# Tuning a nanobody against SecB

Target, the preprotein translocase subunit SecB from Microlunatus phosphovorus (possibly one domain of it): MPLSWEIDENLSANVDDEPTFVIDGEYEVRIFQELEDDGGNRKDIAEVSLNVGALYELPDGETGAGTYEEAEVAAFTHTTARLALYPYVRALVADMTVRLGLPGLLLPTMRVQIAAPAETSD

Starting binder, a 114-residue nanobody: QVQLQESGGGLVQAGGSLRLSCAASGSIFENDFVGWYRQAPGKQREFVAISNYQGTVYAGSVKGRFTISRDNAKNTVYLQMNSLEPEDTAVYYCNVFKGLTDYWGQGTQVTVSA

Predicted complex (target, then binder):
């Protein structure tokens, strides 16, 4: 049976008076096999919890808290930093699954979902 | 060279708890993998949990019931086992992966009675 997975992602930024800030990525990957019958039963194989981070240096004279608005930090976190961290998540999952004696699990490349805002149409 | 010694195994009733310890003769660094594996009679050795500073992996059969931890200052690795089931009966082996080498303990028996 081929392996299936589910992944949860939680990104956050640590912004303070330093000339740097850190983006933390917390990932939980649940690995399972779907059973062939009886309404989608599954066998849980493993759960991987990862913490990856990126450190960003700011231009001279800038600090995270003193220079950038919360919305700017959030946009950077969920776009640029996310794209920078995800390849490491892919590599770690593949490495850890192989090291455990499982078939190496290579997560797919990141897919960007483009959707209309959730508010009502006018 | 690292020598590993497990302790804390024994007989416990289903639903009970045990804490395994693994004392290492050398330093364990944050980037070293530490782990627990188990082998039931007539079965192949299987992973239970592994961990380093970047992440932790649990086997699906123990997730939510077992917790791996380490105290690098004491060179000790732990496995807290809760809600034990008869299917958890096995010899449990401590593992440290350091310097591209796997080190193994001699194992400690855990027996869970119905």
């Amino acid at each position: 049976m081929p392996l299936s997975w589910e992944i949860d992602e939680n990104l956050s930024a640590n912004v303070d008076d330093e000339p740097t800030f850190v983006i933390d990525g917390e990932y939980e990957v649940r690995i399972f096999q779907e059973l062939e019958d009886d309404g989608g039963n599954r066998k849980d194989i493993a759960e991987v919890s990862l913490n990856v981070g990126a450190l960003y240096e700011l231009p001279d004279g800038e600090t995270g808290a003193g220079t950038y608005e919360e919305a700017e930090v959030a946009a950077f976190t969920h776009t640029t930093a996310r794209l920078a961290l995800y390849p490491y998540v892919r590599a770690l999952v593949a490495d850890m699954t192989v090291r455990l004696g499982l078939p190496g699990l290579l997560l797919p490349t990141m897919r960007v979902q483009i959707a209309a805002p959730a508010e009502t149409s006018d | 060279q690292v020598q590993l010694q497990e302790s804390g195994g024994g007989l416990v009733q289903a639903g009970g708890s045990l804490r395994l310890s693994c004392a290492a003769s050398g330093s364990i660094f944050e980037n070293d993998f530490v782990g627990w594996y188990r082998q039931a009679p007539g079965k192949q050795r299987e992973f239970v949990a592994i961990s380093n500073y970047q992440g932790t992996v649990y086997a699906g059969s123990v997730k939510g019931r077992f917790t791996i931890s380490r105290d690098n200052a004491k060179n000790t690795v732990y496995l807290q086992m809760n809600s034990l089931e008869p299917e958890d009966t096995a010899v449990y082996y401590c593992n440290v992966f350091k310097g591209l080498t796997d080190y193994w303990g001699q194992g400690t028996q855990v027996t869970v009675s119905a």

The target site combines strand residues, chiefly D44 to V52, with a helical face bearing L92, M96, R99 and L100. The nanobody, numbered sequentially rather than by an antibody scheme, pairs with the strand through backbone hydrogen bonds from Q54, T56, Y58 and G60. Its F33, F47, I50, V57 and F97 meet the helical face.

All structures here are computed, and every effect on binding is a prediction from the modelled interface, not a measurement. Each mutant is compared with the parent, the best design up to that point. Mutations always refer to the binder.

## 1. I50E and A59Y

I50E with A59Y scores far below the parent. In CDR2, I50 rests against target L100, while A59 only grazes target I45 and A46. The mutant has no reliable pose, so its contacts cannot be read. A carboxylate beside leucine is a plausible liability, but the two mutations are not separated. Both are dropped.

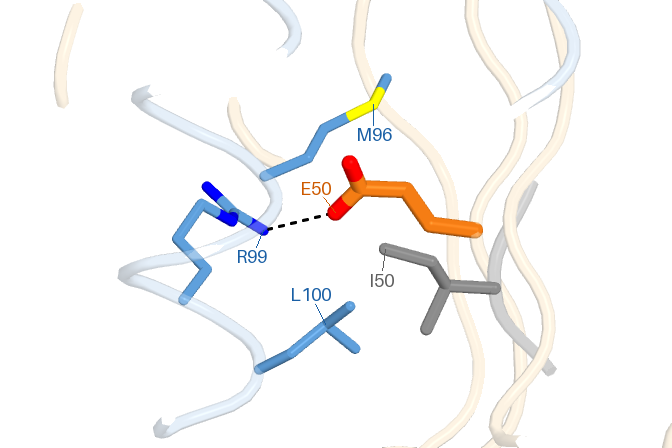
I50E near target M96, R99 and L100, with the old side chain gray, the new one orange and target residues blue. In every panel, a dashed line is a polar contact in that particular model; only those that persist from model to model count as bonds in the text.

## 2. F33Y and Y58T

Together, F33Y and Y58T are predicted to stabilize the complex. In CDR1, Y33 keeps the phenylalanine's contacts with target M96 and R99, and its hydroxyl adds a hydrogen bond to target D95. T58 retains the backbone bond to target E47. The new bond may contribute, though neither mutation is tested alone here. Both enter the parent.

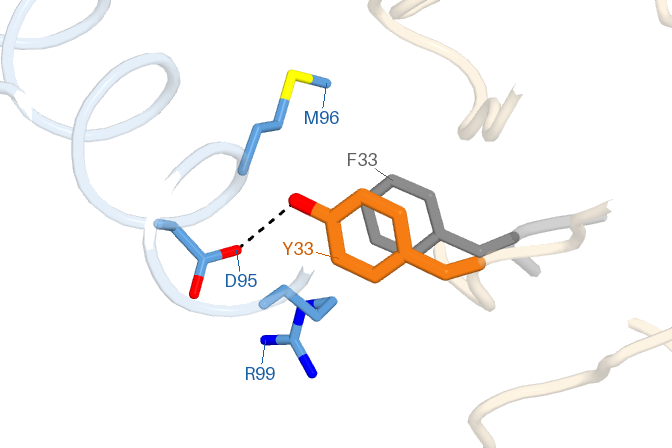
F33Y beside target D95, M96 and R99.

## 3. T56H

T56H scores level with the parent. Histidine preserves the backbone bond to target S49 and also leans against that residue. The extra contact brings no evident gain, suggesting that this position works mainly through its backbone. T56 stays.

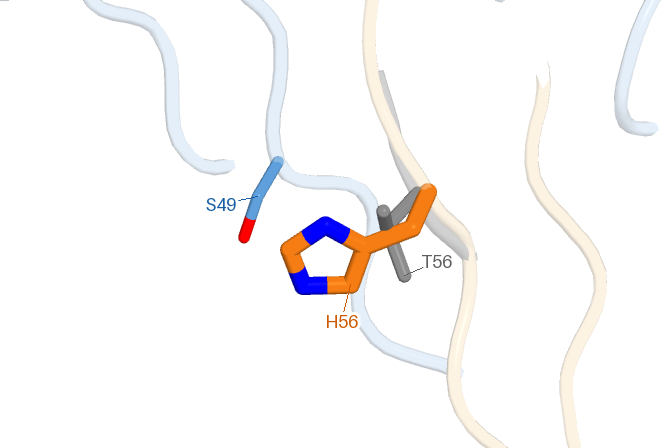
T56H beside target S49.

## 4. I50W and T58F

The combination of I50W and T58F is predicted to be severely damaging. The parent touches target L100 through I50 and bonds to target E47 through the T58 backbone, but the mutant yields no dependable pose. Since position 58 held an aromatic ring at the start, crowding by tryptophan is the likelier cause. Neither is kept.

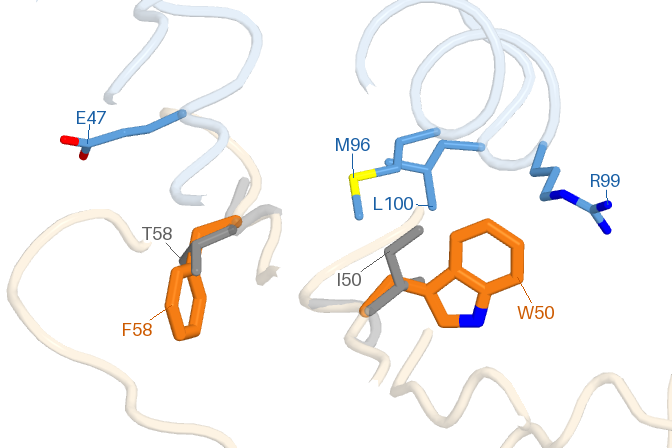
I50W and T58F near target E47, M96, R99 and L100.

## 5. A59Y and F97S

A59Y plus F97S is expected to hurt binding. Y59 makes only glancing contact with target I45. In CDR3, serine replaces the ring's contact with target R99 by a hydrogen bond. An aromatic face may suit arginine better than a small hydroxyl does, although A59Y could also be responsible. The parent stands.

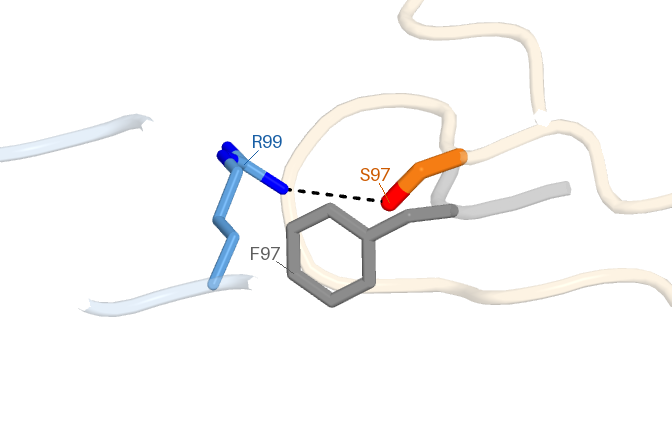
F97S beside target R99.

## 6. Y33I and T56A

With Y33I and T56A, the mutant scores below the parent. I33 still touches target R99 but loses the bond to D95 and the contact with M96. A56 keeps its backbone bond to target S49. Elsewhere, binder I50 reaches target M96, and binder K63 comes near the like-charged target R42. Losing the tyrosine is a reasonable but unisolated explanation. Both mutations are discarded.

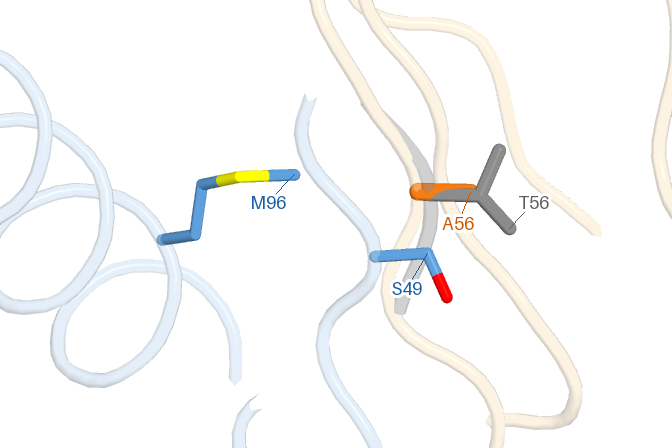
T56A with target S49 and M96.

## 7. I50P and T58L

I50P and T58L are predicted to destabilize the complex greatly. P50 still touches target L100 and L58 still bonds to target E47, while binder K63 again approaches target R42. These contacts hardly explain so large a drop. Proline lacks a backbone NH and may distort the binder's strand. Neither carries forward.

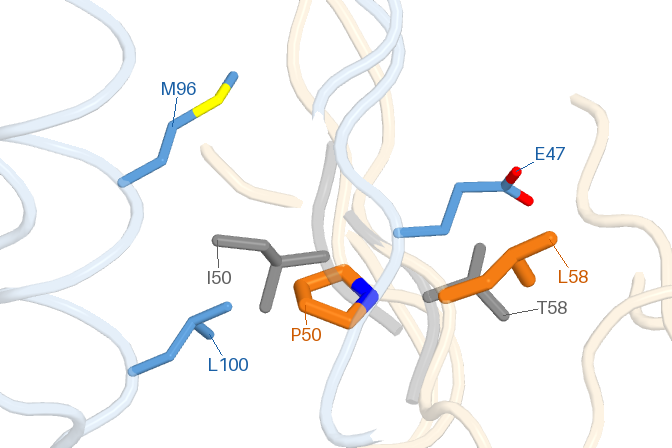
T58L and I50P with target E47, M96 and L100.

## 8. T56Y and T58N

The pair T56Y and T58N is predicted to be tolerated, with no clear gain. The backbone bonds to target S49 and E47 persist, and Y56 adds side-chain contact with S49. Strand pairing uses main-chain atoms, which probably explains why such different side chains fit. Both threonines remain.

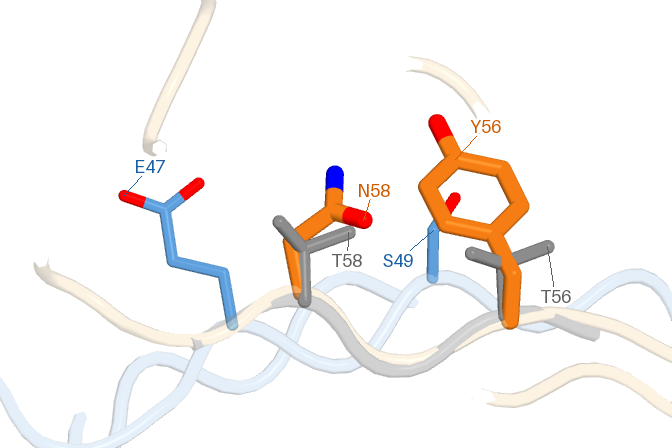
T56Y and T58N beside target E47 and S49.

## 9. G55S

G55S scores below the parent. In CDR2, G55 lightly brushes target S49, L50 and M96, whereas serine sits against L50. Its hydroxyl finds no hydrogen-bond partner on the target, so it may be a poor match for these largely nonpolar surroundings. Glycine is retained.

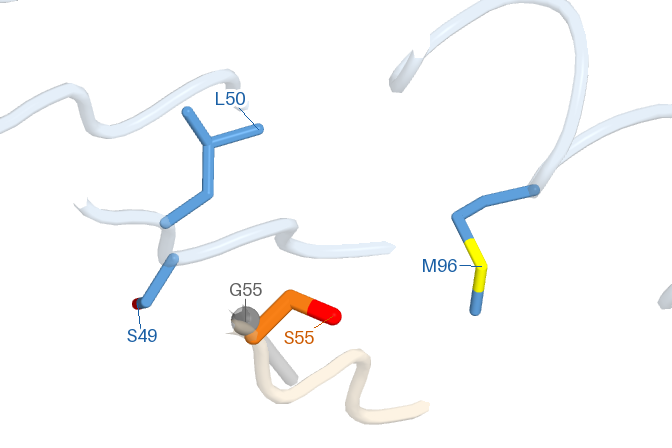
G55S near target S49, L50 and M96.

## 10. V57F and F97Q

V57F with F97Q is expected to hurt binding badly. F57 touches target V48, M96 and L100, just as valine does, and binder I50 gains contact with M96. Q97 swaps the ring's contact with target R99 for a hydrogen bond. Crowding at 57, loss of the ring at 97, or both could account for the result. The parent is unchanged.

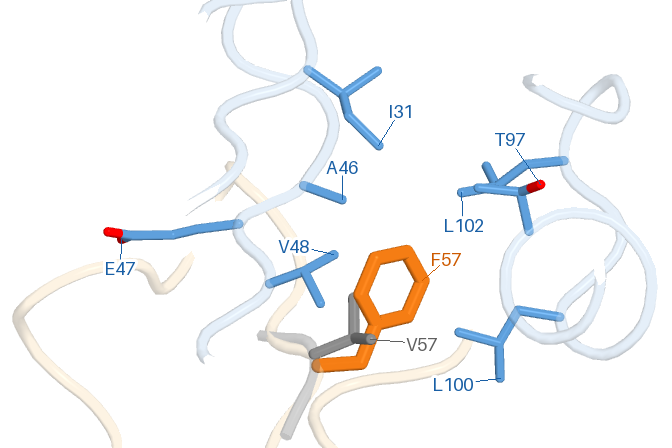
V57F among target residues including A46, V48, T97 and L100.

## 11. G55M

G55M is predicted to be advantageous. Where glycine offers almost no contact, methionine nestles against target V48, L50, L92 and M96. Its long, flexible, nonpolar side chain appears to fill the space between strand and helix.

Binder Q54 trades target L92 for L50 and gains a hydrogen bond to the target N51 backbone. Binder Y33 loses its bond to target D95 and its contact with R99, so the gain does not require either. G55M joins the parent.

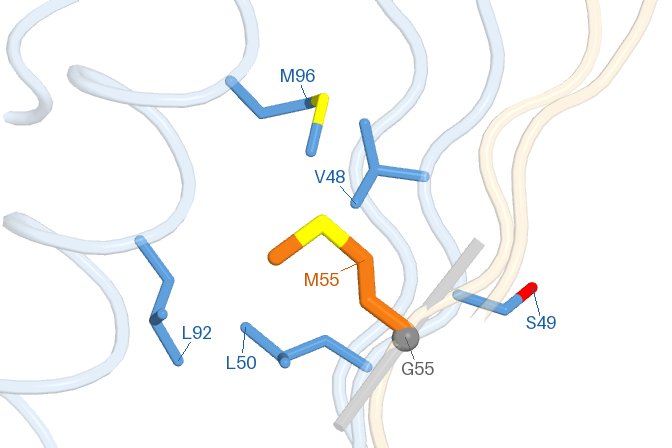
G55M among target V48, S49, L50, L92 and M96.

## 12. Y33L and V57Q

Y33L and V57Q together score far below the parent. Before mutation, Y33 lies against target M96, and V57 against target V48 and L100. Afterwards no trustworthy pose emerges. A polar amide between valine and leucine is probably unfavorable, though removing the ring at 33 may also matter. Both are dropped.

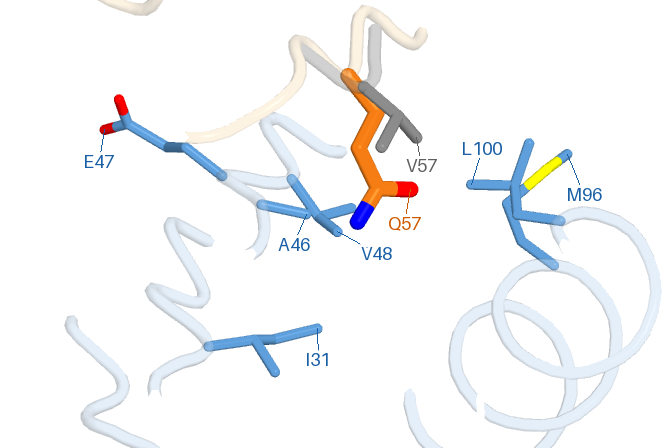
V57Q, laid onto the parent's pose, near target A46, V48, M96 and L100.

## 13. T58Y

Restoring the starting tyrosine with T58Y is predicted to be neutral. The backbone bond to target E47 holds, although binder Q54 loses contact with target L50 and binder V57 with target L100. This hints that F33Y supplied the gain in mutant 2, but the parent has changed since then. T58 stays.

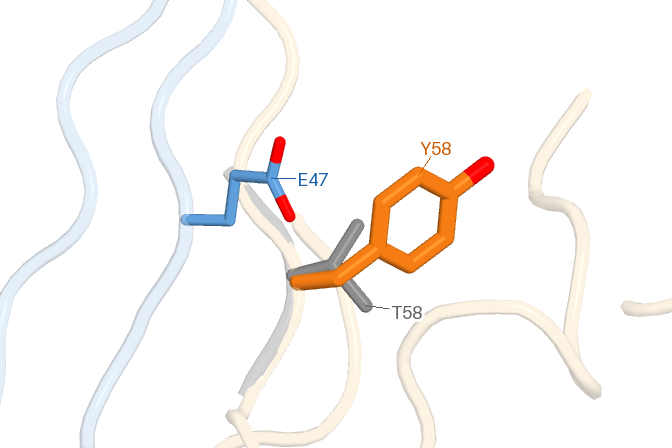
T58Y beside target E47.

## 14. I50V and V57M

I50V combined with V57M is predicted to destabilize the complex. V50 touches target M96 as well as L100. M57 keeps target V48 and L100 and reaches A46 and T97, while binder Q54 loses target L50. Broader contact does not ensure a better fit, and the longer methionine may push the partners out of position. Neither is adopted.

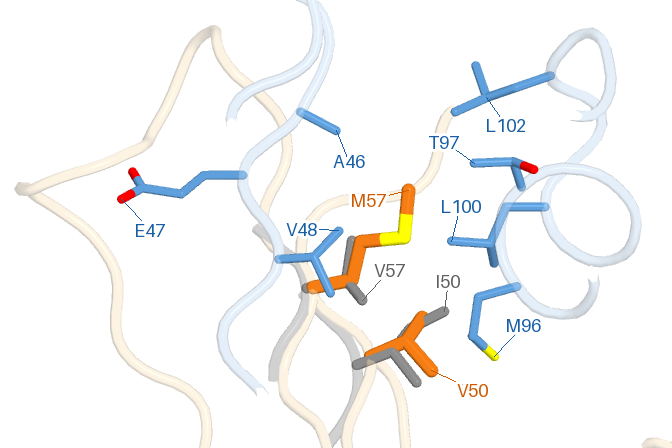
V57M and I50V among target residues including A46, V48, M96, T97 and L100.

## 15. M55T

M55T is expected to weaken binding. Threonine keeps contact with target L50 but gives up V48, L92 and M96, and binder Q54 also loses target L50. Like serine, it seems too short and polar to bridge strand and helix. M55 remains.

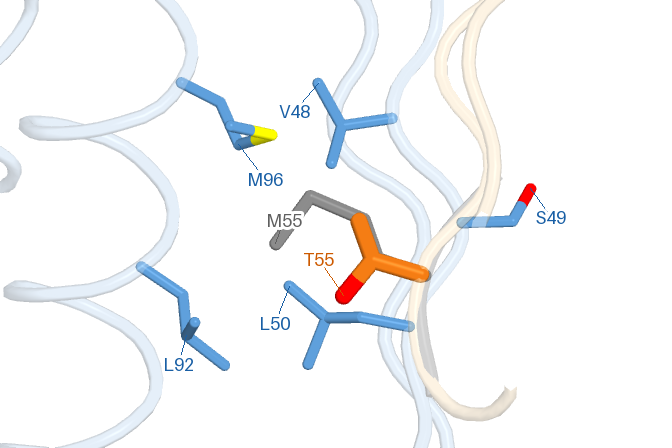
M55T among target V48, S49, L50, L92 and M96.

## 16. I50V

Alone, I50V scores about the same as the parent. Valine maintains contact with target L100 and adds M96, so a slightly smaller branched hydrocarbon appears adequate. This points to V57M as the likely liability in mutant 14. I50 is kept.

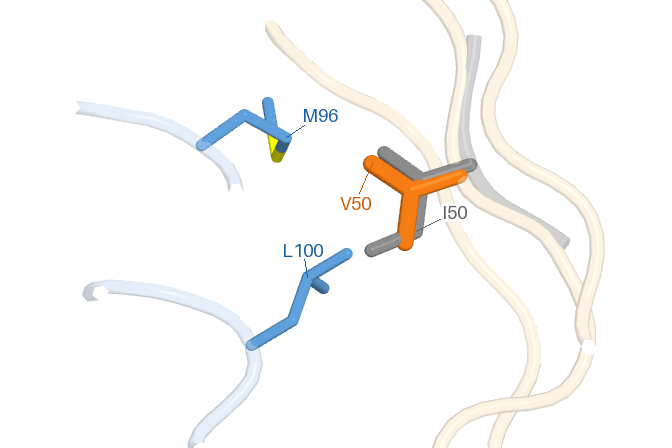
I50V beside target M96 and L100.

## 17. I50P

I50P on its own is predicted to be damaging. Proline still meets target L100, but binder Q54 loses contact with target L50. Since valine is tolerated, the cause is more plausibly backbone constraint than reduced size. Proline probably contributes to the drop in mutant 7 too. The parent is retained.

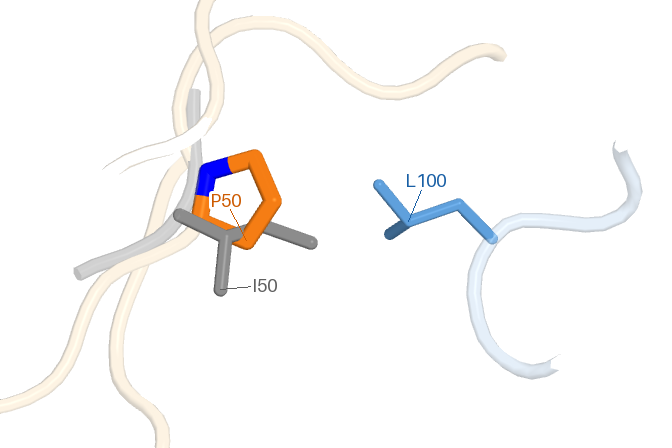
I50P beside target L100.

## The resulting design

The best design is mutant 11, carrying F33Y, G55M and Y58T. It scores far above the start, and its predicted interface is moderately confident.

Final sequence: QVQLQESGGGLVQAGGSLRLSCAASGSIFENDYVGWYRQAPGKQREFVAISNYQMTVTAGSVKGRFTISRDNAKNTVYLQMNSLEPEDTAVYYCNVFKGLTDYWGQGTQVTVSA

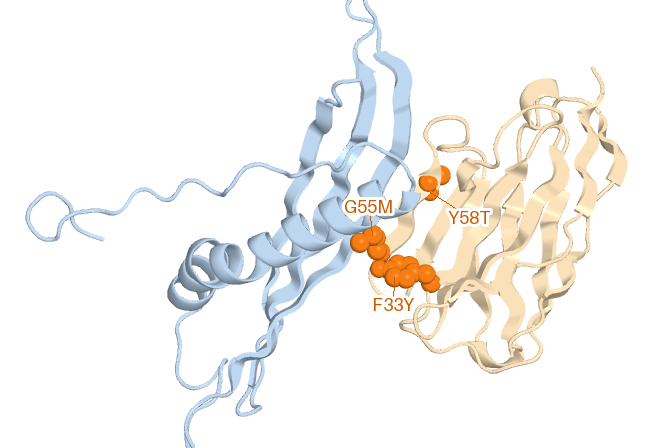
The final complex, with the target pale blue, the binder pale orange and side chains that differ from the start as orange spheres.

## What this target wants

The predictions favor a binder that pairs with the target strand while covering the neighboring hydrophobic helix face. Binder positions 54, 56, 58 and 60 make backbone bonds to target N51, S49, E47 and I45, and 56 and 58 accept varied side chains.

The clearest preference is at binder 55, where a long nonpolar methionine reaches target V48, L50, L92 and M96. Compact branched residues suit the area around target L100: isoleucine or valine at binder 50, and valine at 57. Aromatics appear useful at binder 33, against target M96, and at 97, against target R99, though that evidence comes from paired mutations.

The predictions argue against short polar residues at 55, proline at 50 and, by inference, methionine at 57. Less certainly, because they appear only in pairs, they also disfavor charge or great bulk at 50, aromatic or polar residues at 57, and tyrosine at 59.